The site on UPF0237 protein NMB1653, from Neisseria meningitidis serogroup B, poses a problem of mixed chemistry. Its strands and the adjoining helices and loops set hydrophobic side chains beside polar and charged ones. A binder has to cover the former without depriving the latter of water or a substitute partner.

Target sequence: MNNSVITVIGKDRVGIVYDVSKILAENQINILNISQQLMDDFFTMIILVDTSKCSKSRQEVLDLFAEESKKLALDIRMQNEEIFQAMHRI

The starting design is a helical minibinder of 79 residues: SREKKRRIRRKLREFVREHEEARRIRGKYERVIEVMEAMDSLEEAINFVVLMLLIFKKESKSREVKRANLRLILEVKAV

The two are predicted to dock like this:
């Protein structure tokens, strides 16, 4: 299992969830949990994903998200779920 | 850059001082700072801070603090 967390931030508009979900499905990235919030004119979303079936490397996915962010006028970022271990105390 | 990480640290600590809900979890904010400062890549550091602030915002019980947290997220992204 290779879990990662994706964050999406941008001005709210119709189709954000569709646009992001399409990218994930096209790359065999499975959504495990999705949480979104609207505040004023801003959309924020946290997506837990399983990337184990994705043929792209981590850097290739990061580059894809950077490119798609520009096309979609969104801020799409990804981090490996292991980063949460840094938040735990000994 | 070290200077940009210092700006982010200052913003996080100021936010904690300004909001009682954030003060109640000050230890989590200080851990975020510690982890951020240990990262080699500024881009990874910003990604991590934004992720943690989004999680804190999601878990917040105050609409006003959620709004302030969103503003902080946007400021961190802009450093």
């Amino acid at each position: 299992m290779n879990n990662s967390v994706i964050t999406v931030i941008g001005k709210d508009r119709v189709g954000i969830v569709y646009d992001v979900s399409k990218i994930l499905a096209e790359n065999q990235i499975n959504i495990l949990n999705i949480s979104q919030q609207l505040m004023d004119d801003f959309f924020t979303m946290i997506i837990l994903v399983d990337t184990s079936k994705c043929s792209k490397s981590r850097q290739e996915v990061l580059d894809l998200f950077a490119e798609e962010s520009k096309k979609l006028a969104l801020d799409i970022r990804m981090q490996n779920e292991e980063i949460f271990q840094a938040m735990h105390r000994i | 850059s070290r200077e940009k990480k210092r700006r982010i640290r200052r913003k996080l600590r100021e936010f904690v001082r300004e909001h009682e809900e954030a003060r109640r979890i000050r230890g989590k904010y200080e851990r975020v700072i510690e982890v951020m400062e240990a990262m080699d890549s500024l881009e990874e550091a910003i990604n991590f801070v934004v992720l943690m602030l989004l999680i804190f915002k999601k878990e917040s019980k105050s609409r006003e603090v959620k709004r302030a947290n969103l503003r902080l997220i946007l400021e961190v992204k802009a450093v």

Every structure and every verdict on binding here comes from computation, with nothing measured. Each mutant is compared with the parent, the best design up to that point.

## Mutant 1: R63W

Binder R63, in helix 4, rests against target M39. With tryptophan there, the score is essentially unchanged and the parent stays. W63 also lies against M39, which suggests that either an arginine's aliphatic stem or an aromatic ring can supply this contact.

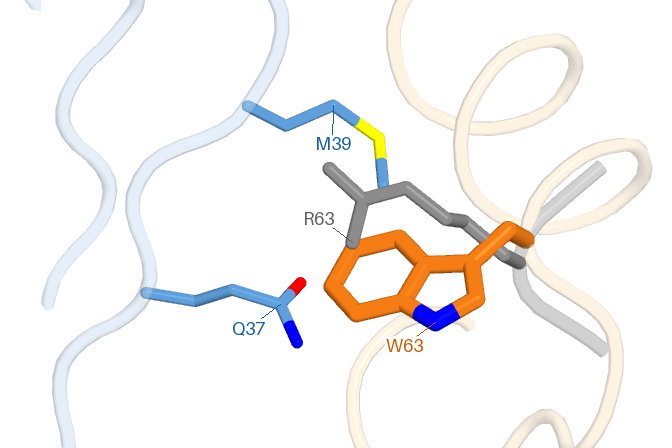
R63W is shown with target Q37 and M39, the old side chain in gray, the new in orange and target residues in blue. The close-ups each come from a single predicted structure, whose polar contacts are dashed; some don't hold up in repeat predictions, and the text doesn't count them.

## Mutant 2: K57M

Binder K57, in helix 3, hydrogen-bonds to target Q37 and T44. The methionine mutant scores level with the parent and is set aside. M57 makes nonpolar contact with both residues, and binder K66 gains a hydrogen bond to Q37, perhaps compensating for the lost amine.

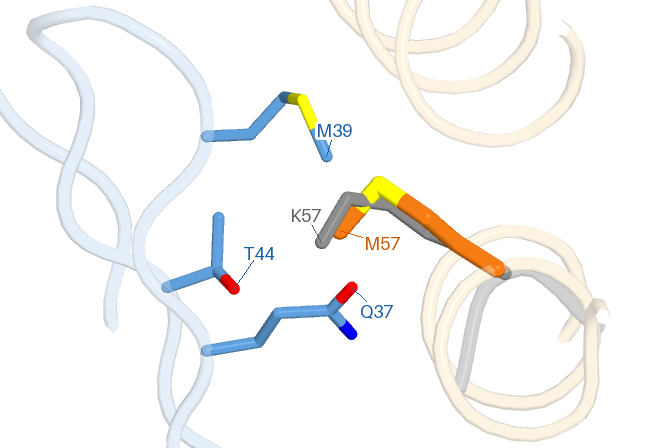
K57M appears beside target Q37, M39 and T44.

## Mutant 3: F48H

In helix 3, binder F48 touches target I83 and M87 and makes a backbone hydrogen bond to Q79. Histidine leaves the expected binding much the same and is not kept. It trades those partners for packing and a hydrogen bond with target H88, apparently an even exchange.

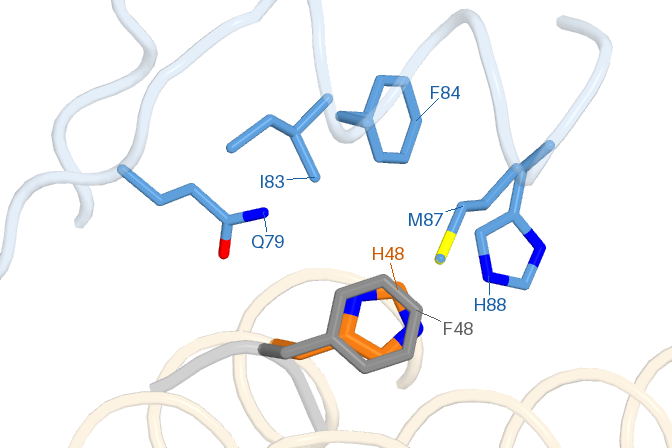
F48H is drawn with target Q79, I83, F84, M87 and H88.

## Mutant 4: I73T

Binder I73, in helix 4, only grazes target I9. The threonine mutant is slightly superior by the score and becomes the parent. T73 makes equally little contact, but binder K77 now packs against target I9 and D75 and no longer sits near the like charge of target R77. The benefit may therefore come through this neighbor.

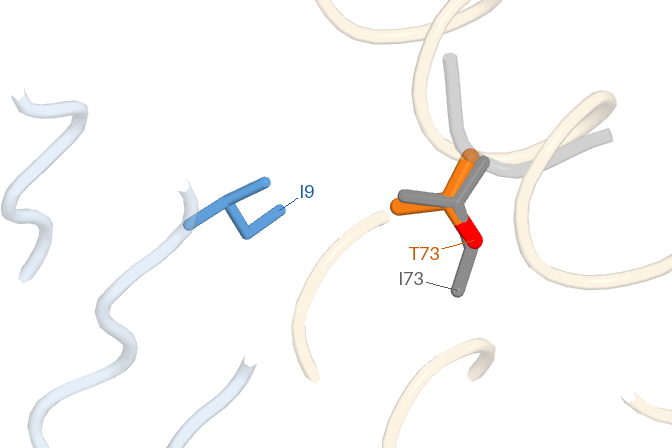
I73T is shown near target I9.

## Mutant 5: M39I

The binder's own M39, in a loop, leans on target I83. Isoleucine makes no appreciable difference to the score, so the parent stands. I39 reaches the same partner, suggesting that either hydrophobic shape serves.

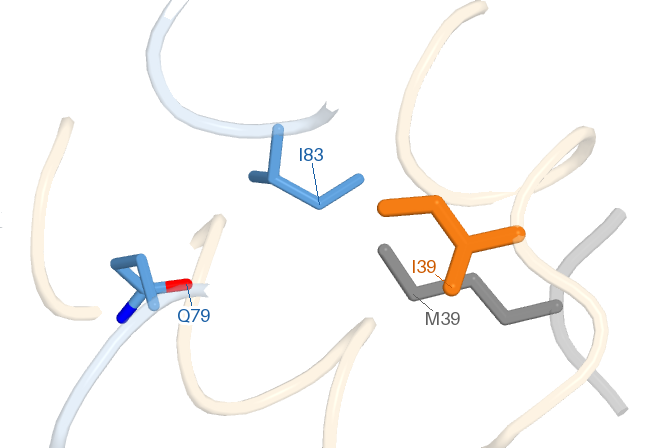
Binder M39I is drawn with target Q79 and I83.

## Mutant 6: K77I

Binder K77, in helix 4, touches target I9 and D75 and forms a salt bridge with the latter. With isoleucine, the mutant is expected to be a stronger binder, and the substitution is carried forward. I77 retains only the packing against D75, while binder N47 gains a hydrogen bond to the backbone of target M78. That bond, or the removal of positive charge from the region of target R77, may outweigh the salt bridge.

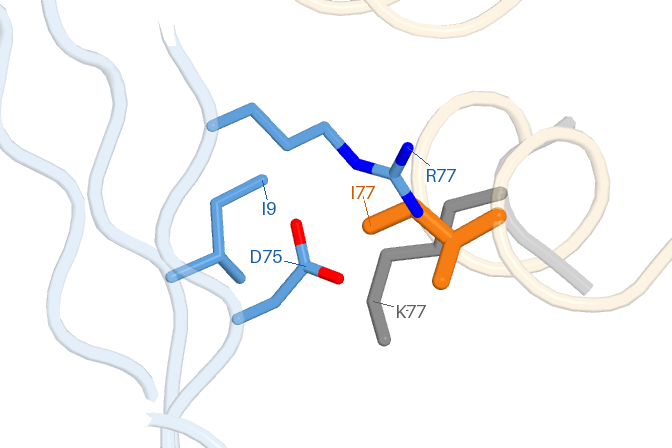
K77I appears with target I9, D75 and R77.

## Mutant 7: F48T

Binder F48, still against target I83 and M87, now becomes threonine. The score hardly moves, and phenylalanine stays. T48 keeps contact with M87 and hydrogen-bonds to target Q79. As with histidine, a polar interaction seems to make up for lost hydrophobic surface.

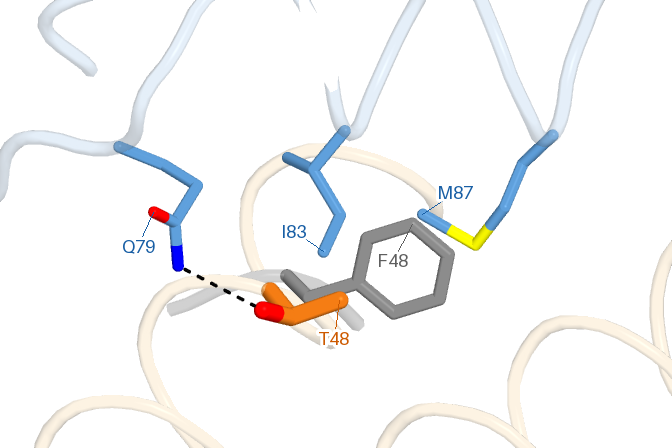
F48T is shown with target Q79, I83 and M87.

## Mutant 8: N47E

Binder N47, in helix 3, lies against target R77 and hydrogen-bonds both to it and to the backbone of M78. The glutamate mutant is expected to be a far weaker binder and is discarded. E47 touches R77 and Q79, with a backbone hydrogen bond to Q79, but both original hydrogen bonds vanish and no salt bridge forms. Contacts of binder helix 2 also shift from target A86 and M87 to I90. Asparagine can both donate and accept hydrogen bonds, whereas the longer glutamate side chain only accepts, and it probably pays for shedding water without finding a well-placed partner.

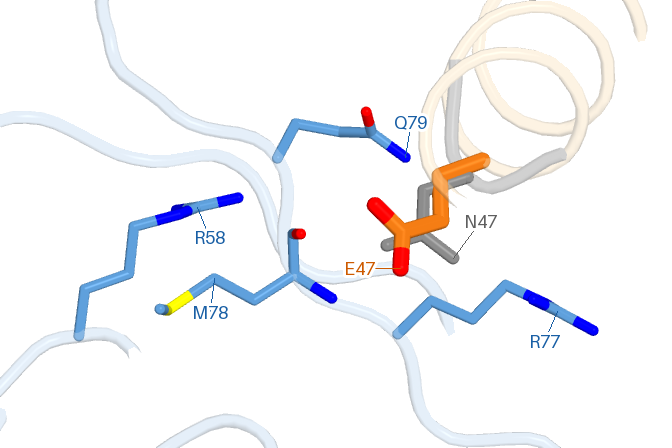
N47E is drawn among target R58, R77, M78 and Q79.

## Mutant 9: K57M

This substitution returns in a parent carrying I73T and K77I, where binder K57 hydrogen-bonds to target Q37 and T44 and packs against T44. Slightly superior by the score, the mutant becomes the parent. M57 keeps the T44 packing, and binder R63 gains a salt bridge to target D40. Since the same substitution is neutral in the starting design, its small benefit appears to depend on context.

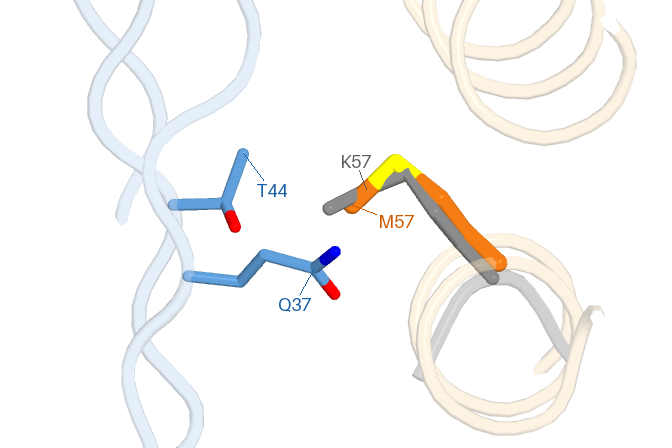
K57M is shown beside target Q37 and T44.

## Mutant 10: I55F

Binder I55, in helix 3, contacts target F84. Phenylalanine here is inferior by the score, so isoleucine remains. F55 reaches target I46 as well as F84, but binder M52 loses its contact with F84. The larger ring may disturb the neighboring packing more than its added contact repays.

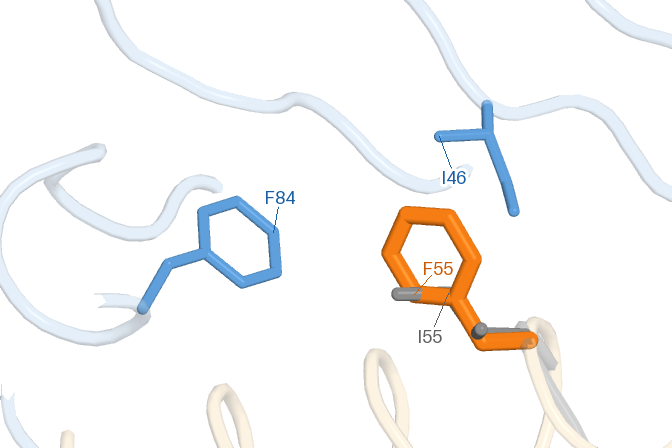
I55F appears with target I46 and F84.

## Mutant 11: E37D

Binder E37, in helix 2, has no persistent partner on the target. Shortening it to aspartate gives a comparable score, and the parent is retained. D37 likewise makes no lasting contact and preserves the charge, a likely reason for the tolerance.

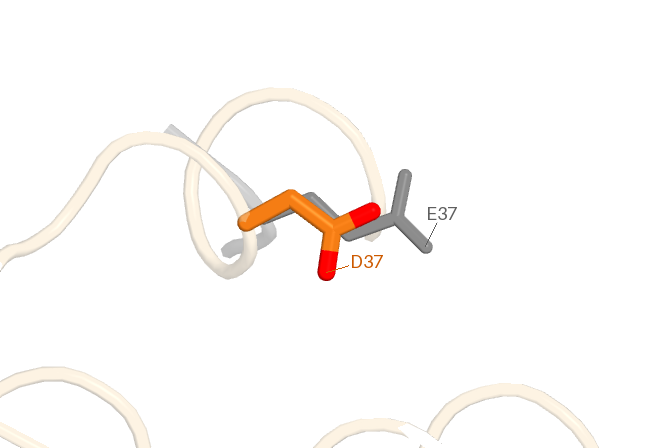
E37D is shown with no target residue near enough to draw.

## Mutant 12: V49I

Binder V49, in helix 3, does not consistently touch the target. Expected binding is about the same with isoleucine, which is not adopted. I49 finds no steady partner either, so the extra carbon seems to matter little.

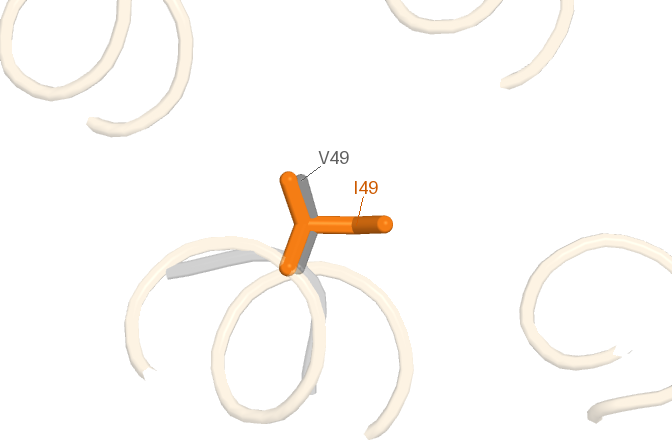
V49I is pictured without target residues, none being close enough.

## Mutant 13: R31M

From helix 2, binder R31 hydrogen-bonds to the backbone of target A86 and rests on M87. Methionine is expected to give a weaker binder, and arginine stays. M31 touches target M87 and I90 but loses the hydrogen bond, while binder V32, V35 and M52 lose contacts with target M87, A86 and F84, respectively. The arginine's bond plausibly holds this end of the target against the binder.

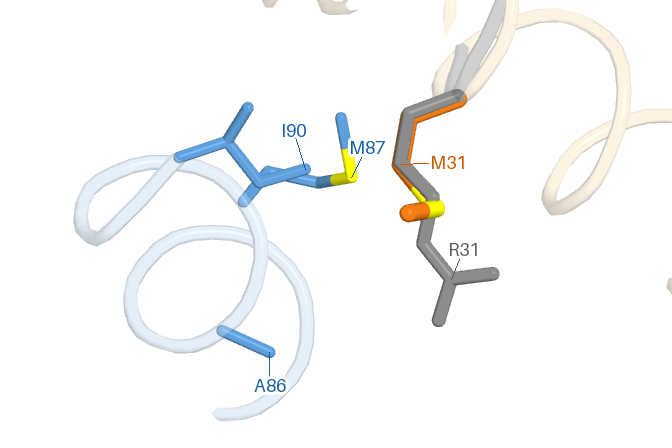
R31M is drawn with target A86, M87 and I90.

## Mutant 14: N69L

Binder N69, in helix 4, lacks any stable target contact. Leucine proves slightly superior by the score and is kept. L69 has no such contact either, although binder R31 moves its hydrogen bond from the backbone of target A86 to that of R89, and binder N47 gains a backbone hydrogen bond to target Q79. These shifts do not clearly explain the gain; leucine's greater preference for helices may contribute.

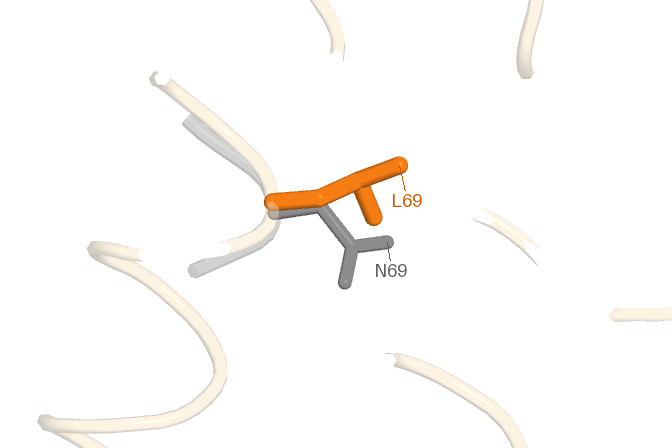
N69L is shown with no target residue within drawing range.

## The resulting design

The best design overall combines I73T, K77I, K57M and N69L. It is far superior to the start by the score, and its interface is predicted with confidence.

Final sequence: SREKKRRIRRKLREFVREHEEARRIRGKYERVIEVMEAMDSLEEAINFVVLMLLIFMKESKSREVKRALLRLTLEVIAV

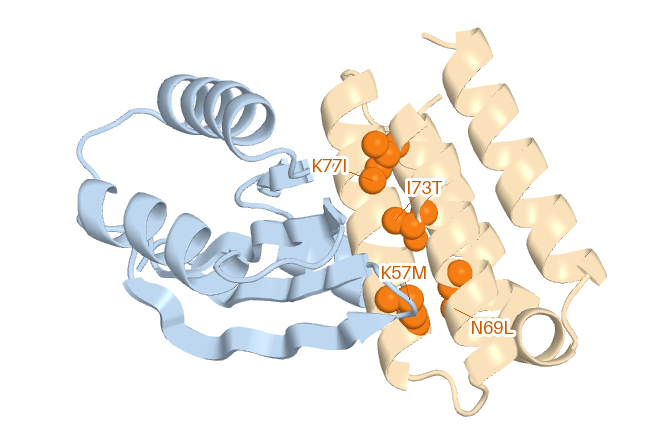
The whole final complex shows the target in pale blue and the binder in pale orange, with side chains that differ from the start as orange spheres.

The predictions favor a binder that combines hydrophobic packing with well-placed hydrogen bonds. Binder L51 and L54 cover the target strands around V5, T7, I9 and I46, and L70 and L74 cover target F42. Binder E34, E43 and R67 pair with target R89, R77 and D40, respectively. These positions are not varied, so their roles rest on modelled contacts alone.

Among the positions tested, the predictions favor a short neutral amide at binder 47, facing target R77 and the M78 backbone, and a long hydrogen-bond donor at 31, reaching the backbone near the target's C-terminus. They prefer isoleucine at 55 and 77, and more weakly threonine at 73, leucine at 69 and, depending on context, methionine at 57. Binder positions 37, 39, 48, 49 and 63 tolerate the alternatives tried. The choices to avoid are a bulky ring at 55, a nonpolar replacement at 31 and, above all, glutamate at 47, however inviting the nearby target arginine looks.